Designing a minibinder against a YbhB/YbcL family protein

The chemical problem at this site is to cover exposed hydrophobic side chains that lie among positive charges. The target, a YbhB/YbcL family Raf kinase inhibitor-like protein from Thermoplasmata, presents leucines, prolines and aromatic rings, mostly on loops, alongside arginines and a lysine.

Target sequence: MILECPILEEGNRLPVKYTCKGEGISPPLRIKNVPEDTESLVVVMLDPDAPLKTFIHWLLYDIPPDVDYIEENERRYKQGRNSLFRIGYFPPCPPWGEHRYVFTVYAIDKELNLKEGATFRRIKKHMKDHIIQSAELVTLFKK

Starting binder, 92 residues: EEEEREERRLEKFAERLILRMLRLLARMQRLRRRRRRRGGRRRREKREALEEFDEIQESYQEILSEMDAEDQEEFEETYKDFVRVFRRRMRQ

The binder meets the site mainly with helices 1 and 3. Every structure here is predicted, and every effect on binding is a computed judgment of the modelled interface, with nothing measured. Each trial adds mutations to the working design, the best binder so far, and is compared with it.

1. The binder gets methionine in place of Glu15 and tyrosine in place of Arg89. Glu15 lies against target Leu84 and forms a salt bridge with Arg86, while Arg89 only grazes target Pro51. Predicted affinity is essentially unchanged, and neither mutation is kept. Met15 preserves the packing without the charge, and Tyr89 finds no stable partner, suggesting that the bridge to Arg86 is dispensable here.

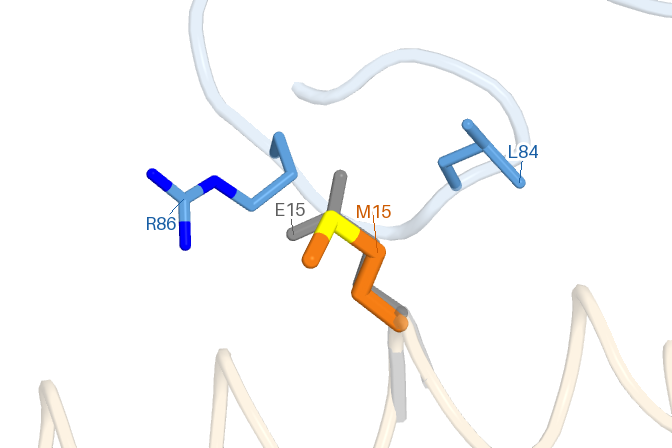
Methionine in place of Glu15 near Leu84 and Arg86, with the old side chain gray, the new one orange and target residues blue. These views use one predicted model apiece and draw its polar contacts as dashes; a bond that most other predictions lack is treated as absent in the text.

2. Next come valine in place of Glu11, which pairs with target Arg81, and glutamine in place of Glu77, which pairs with target Lys53 and Arg121. The variant scores level with the working design and is set aside. Both new side chains make only glancing contact, and binder Glu74 also loses its bridge to Arg121. These ion pairs may contribute little, as is common where water competes for the charges.

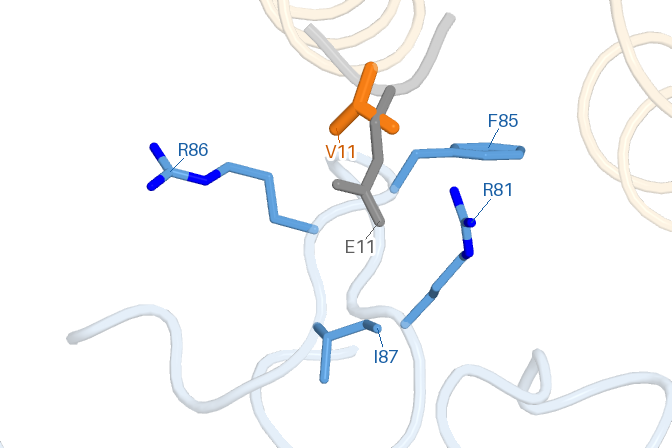
Valine in place of Glu11, with target Arg81, Phe85, Arg86 and Ile87.

3. This trial combines alanine in place of Glu11, arginine in place of Lys12 and arginine in place of Glu70. Glu11 bridges to target Arg81, Lys12 brushes Arg86, and Glu70 bridges to Arg122. There is no clear predicted gain or loss, so the starting design stays. Ala11 and Arg12 make little or no contact, and Arg70 puts a positive charge beside target Arg122. At this stage the interface seems tolerant even of that reversal.

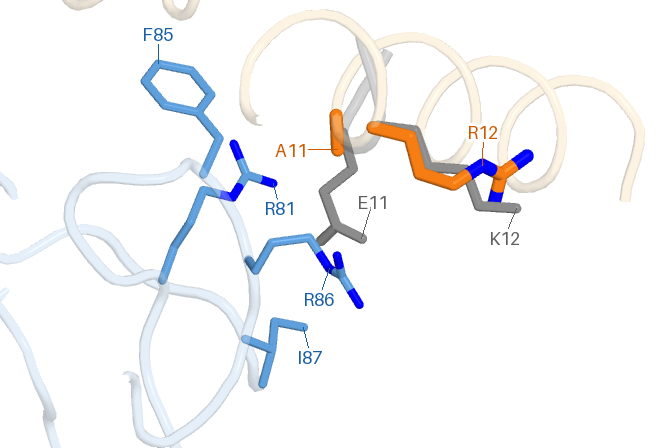
Alanine in place of Glu11 and arginine in place of Lys12, near target Arg81, Phe85 and Arg86.

4. The mutations are glutamine in place of Glu7, phenylalanine in place of Ile18 and aspartate in place of Glu77. Ile18 rests on target Leu84 and Phe85; Glu7 pairs with Arg81, and Glu77 with Lys53 and Arg121. Predicted affinity decreases, and the variant is dropped. The binder cannot be placed reliably, so there are no new contacts to interpret. An aromatic ring might fit poorly at position 18, but the other mutations could also be responsible.

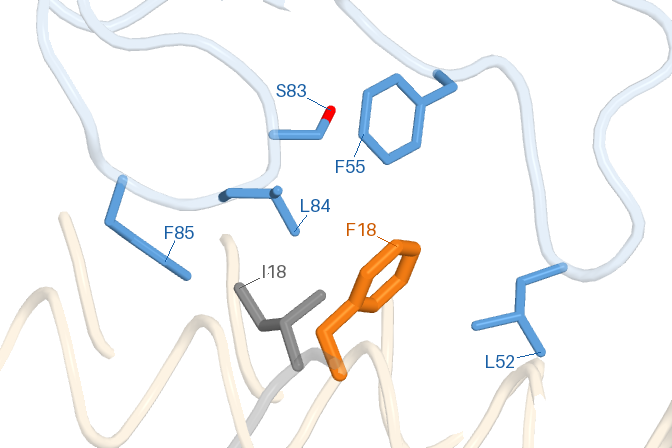
Phenylalanine in place of Ile18, with target Leu52, Phe55, Leu84 and Phe85.

5. Here the binder has isoleucine in place of Leu22, tyrosine in place of Glu70 and asparagine in place of Asp71. The old residues contact target Leu52, Arg122 and Phe85, respectively. It scores about the same, and nothing is carried forward. Ile22 shifts to target Phe55, while Tyr70 and Asn71 keep their predecessors' packing partners. Binder Arg30 reaches target Trp96, which may offset the salt bridges lost to Arg122 and Lys53.

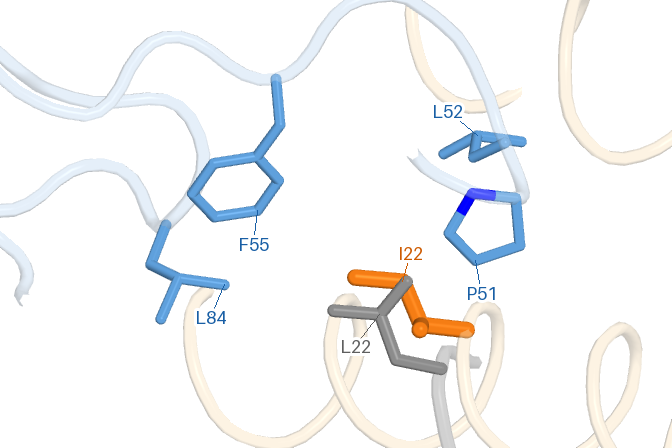
Isoleucine in place of Leu22, with target Pro51, Leu52, Phe55 and Leu84.

6. Isoleucine in place of Leu22 is now paired with histidine in place of Gln29. Leu22 sits on target Leu52, and Gln29 has no lasting contact. Predicted affinity increases, and both mutations enter the working design. Ile22 again meets Phe55 and His29 lies against target Trp96, although the bridges from binder Glu74 to Arg121 and Glu77 to Lys53 disappear. Ring-against-ring packing on the tryptophan is a plausible reason, but histidine is never tested alone.

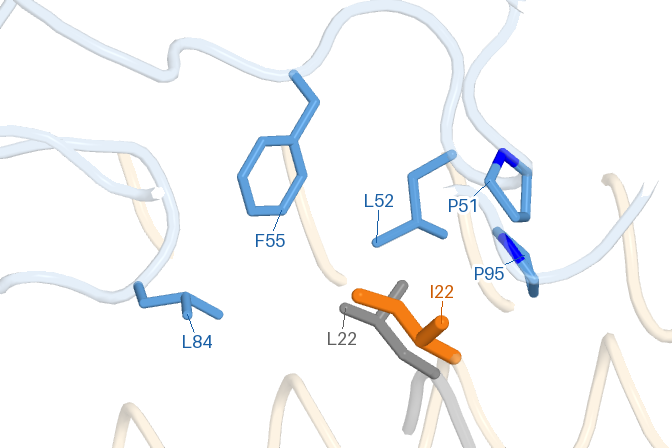
Isoleucine in place of Leu22, among target Leu52, Phe55, Leu84 and Pro95.

7. The trial introduces valine in place of Ala26, which now touches target Trp96, and alanine in place of Glu70, which hydrogen-bonds to target Thr119 and pairs with Arg122. Predicted affinity holds steady, and neither is adopted. Val26 packs on target Pro95, Ala70 scarcely reaches Arg122, and binder Asp71 loses a bridge to Arg81. A new hydrogen bond from binder Thr78 to target Lys53 may help balance the exchange.

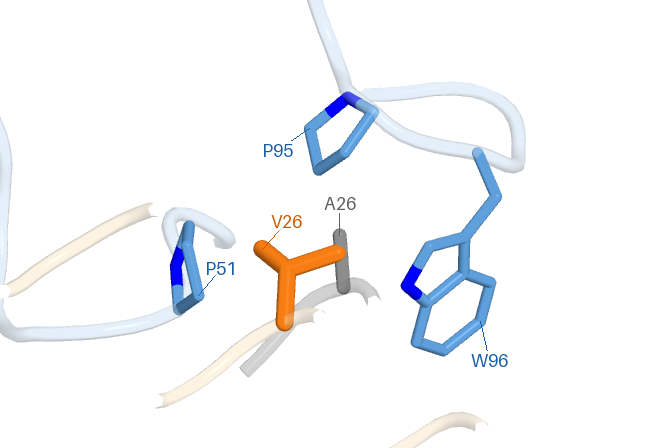
Valine in place of Ala26, beside target Pro51, Pro95 and Trp96.

8. Helix 3 receives leucine in place of Glu70 and arginine in place of Glu77. Glu70 engages target Thr119 and Arg122, and Glu77 pairs with Arg121. The result is a predicted loss, and the working design stands. Leu70 has no steady contact, Arg77 lies against the like-charged Arg121, and binder Asp71 parts from Arg81, though Glu74 regains its bridge. Removing acids while adding a base probably suits this positive surface poorly.

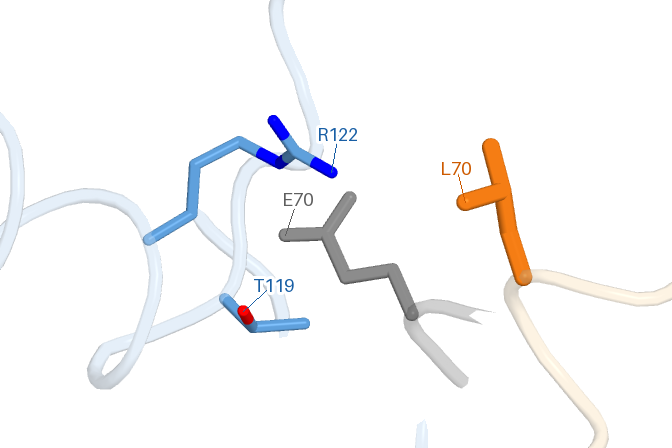
Leucine in place of Glu70, with target Thr119 and Arg122.

9. Methionine in place of Ile18, the residue on target Leu84 and Phe85, accompanies leucine in place of Glu70, the partner of Thr119 and Arg122. This variant scores far below the working design and is discarded. Met18 keeps the same neighbours and Leu70 again finds none, while binder Glu74 leaves Phe85 and Asp71 loses Arg81. Flexible methionine may support the packing around Phe85 less well than branched isoleucine, though Leu70 could share the blame.

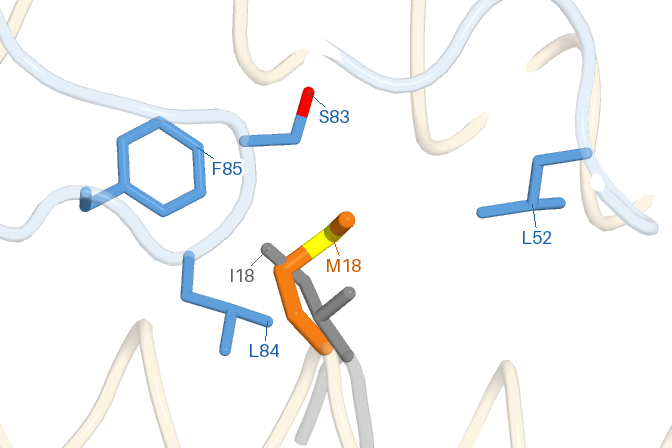
Methionine in place of Ile18, with target Leu52, Ser83, Leu84 and Phe85.

10. The mutations are glutamate in place of Asp71, aspartate in place of Glu73 and glutamine in place of Arg89. Asp71 contacts target Arg81 and Phe85, Glu73 pairs with Arg121, and Arg89 lies on Trp96. No appreciable change in affinity is predicted, and none is retained. All the replacements make only marginal contact, while binder Ile22 gains target Pro95. Either the old contacts matter little or the new packing compensates.

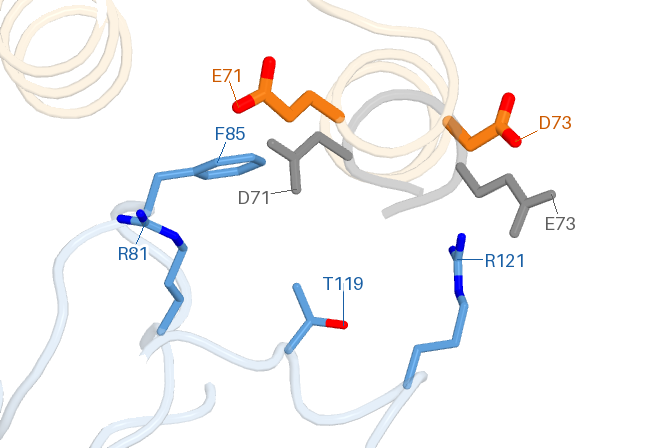
Glutamate in place of Asp71 and aspartate in place of Glu73, near target Arg81, Phe85 and Arg121.

11. Glutamine in place of Glu73 and methionine in place of Glu77 remove acids that both pair with target Arg121. The variant scores on a par with the working design, which stays. Gln73 still packs against Arg121 and hydrogen-bonds to it, while Met77 skims target Lys53. Arg121 apparently does not need a countercharge from these positions.

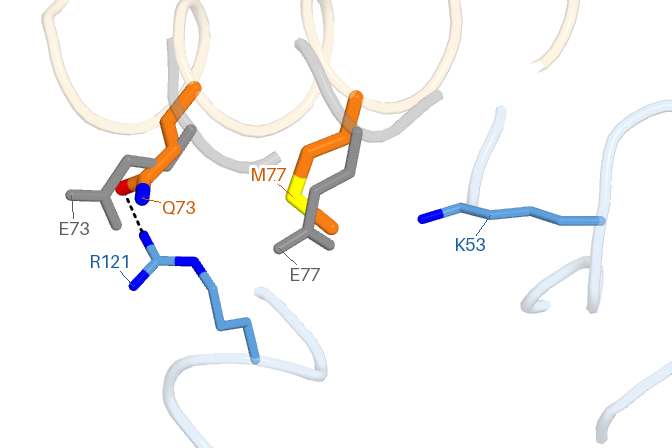
Glutamine in place of Glu73 and methionine in place of Glu77, with target Lys53 and Arg121.

12. The binder takes arginine in place of Glu11, arginine in place of Glu73 and leucine in place of Phe75. The glutamates pair with target Arg81 and Arg121, respectively, and Phe75 touches Phe85. A large predicted gain follows, and all three join the working design. Arg11 packs on target Arg81 and Phe85, Arg73 on Arg121, and Leu75 on Phe85. Binder Ile22 reaches Pro95, and Glu70 adds a bridge to Arg81 and packing on Thr119, while no longer packing on Arg122. Arginines can stack despite their charge, especially with acids nearby, and the smaller leucine may let the helices settle differently. No single mutation can be credited.

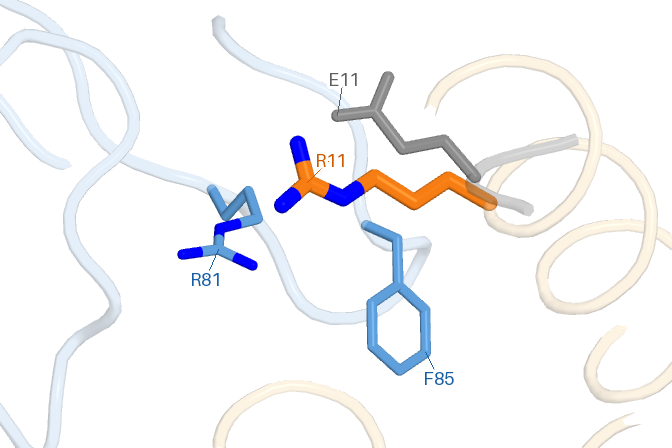
Arginine in place of Glu11, beside target Arg81 and Phe85.

13. This trial puts tyrosine in place of Arg11, lysine in place of Glu70 and tyrosine in place of Glu77. Arg11 lies on target Arg81 and Phe85, Glu70 links Arg81, Thr119 and Arg122, and Glu77 pairs with Arg121. Predicted affinity decreases sharply, so the variant is rejected. The tyrosines pack against their predecessors' partners, but Lys70 makes no stable contact and binder Asp71 loses Arg81. Dismantling the polar network around Glu70 is a likely contributor.

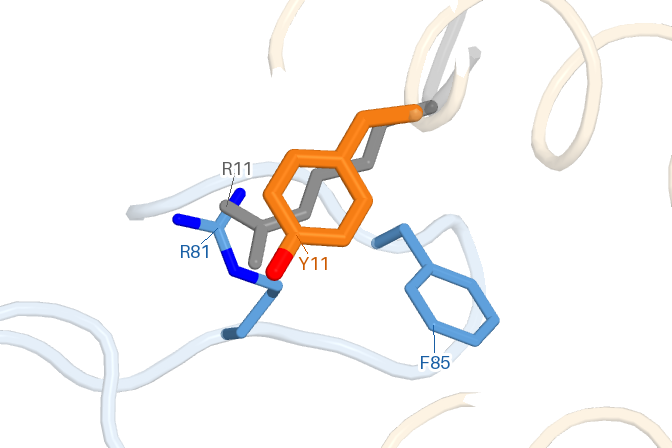
Tyrosine in place of Arg11, with target Arg81 and Phe85.

14. Amides replace acids, with glutamine in place of Glu15 and glutamine in place of Glu70. Glu15 contacts target Leu84 and Arg86, and Glu70 bridges Arg81 and Arg122 while bonding to Thr119. The pair scores below the working design and is not kept. Gln15 retains its packing and hydrogen-bonds to Arg86, whereas Gln70 hardly reaches its partners. Since position 15 could lose its charge in trial 1, position 70 is the likelier cause. Its acid may matter more now that it also engages Arg81.

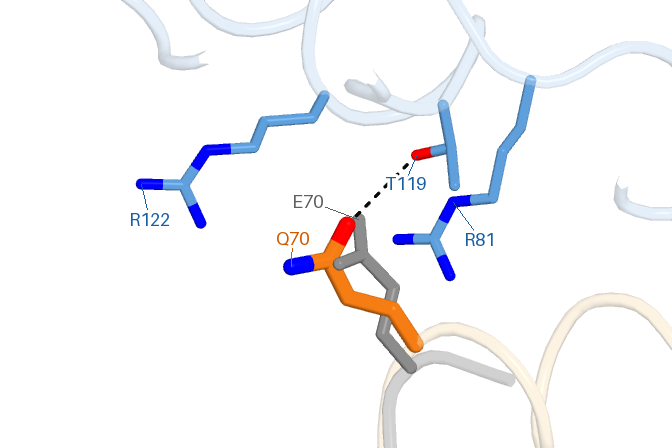
Glutamine in place of Glu70, with target Arg81, Thr119 and Arg122.

15. The mutations are alanine in place of Glu70, the partner of target Arg81, Thr119 and Arg122, and arginine in place of Glu74, which packs on Phe85 and Thr119 and pairs with Arg121. They bring a predicted loss and are left behind. Arg74 keeps the packing and hydrogen-bonds to the backbone of target Asn82, but sits near Arg81. With Ala70 out of contact and binder Asp71 no longer bridging, Arg81 probably lacks adequate countercharge.

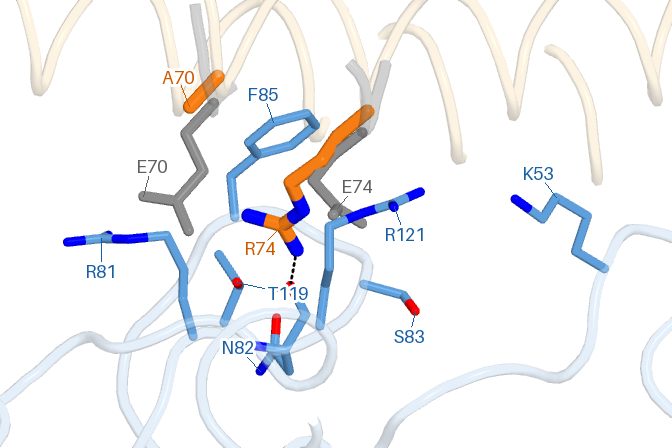
Arginine in place of Glu74 and alanine in place of Glu70, near target Arg81, Asn82, Phe85, Thr119 and Arg121.

16. The binder carries valine in place of Ile18, phenylalanine in place of Met67 and leucine in place of Asp81. Ile18 rests on target Leu84 and Phe85, Met67 grazes Phe85 from a loop, and binder Asp81 lies against target Leu52 and Lys53. Predicted affinity decreases, and the working design is unchanged. Val18 keeps its partners, Phe67 makes no steady contact, and Leu81 touches only Lys53. The shorter valine, the lost Leu52 contact or the missing acid beside the lysine could each contribute.

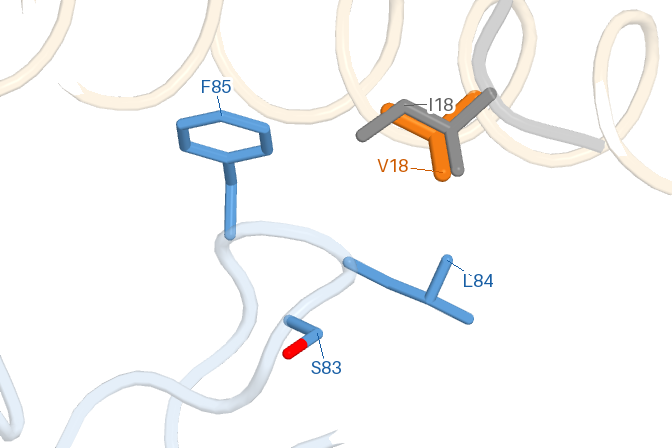
Valine in place of Ile18, with target Ser83, Leu84 and Phe85.

The best design comes from trial 12 and includes the mutations of trial 6, giving Arg11, Ile22, His29, Arg73 and Leu75. It scores far above the start, with a confidently predicted interface.

Final sequence: EEEEREERRLRKFAERLILRMIRLLARMHRLRRRRRRRGGRRRREKREALEEFDEIQESYQEILSEMDAEDQRELEETYKDFVRVFRRRMRQ

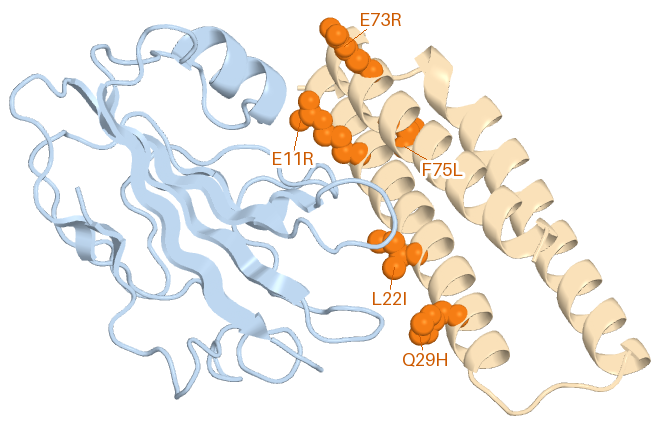
The final complex, with the target pale blue, the binder pale orange and side chains that differ from the start as orange spheres.

For this target, the predictions favor close hydrophobic packing on Leu84 and Phe85, supplied by binder Ala14, Ile18, Leu19 and Leu75. Isoleucine looks the safest choice at 18, since every variant replacing it scores lower, although each also carries other mutations. Binder Leu25 and Phe82 cover target Leu52, and the interface benefits from the combination of Ile22 and His29, which end up on Pro95 and Trp96.

Among the charges, the predictions favor glutamate at binder position 70, replaceable early on but apparently important once it links target Arg81, Thr119 and Arg122, with Asp71 and Glu74 alongside. Long arginine side chains at 11 and 73, introduced with Leu75, can pack against the target's own arginines, while the acids at 15 and 77 seem more negotiable. The things to avoid are reshaping position 18, stripping the acid from position 70 in the final arrangement, and assuming that every target arginine needs a salt bridge of its own.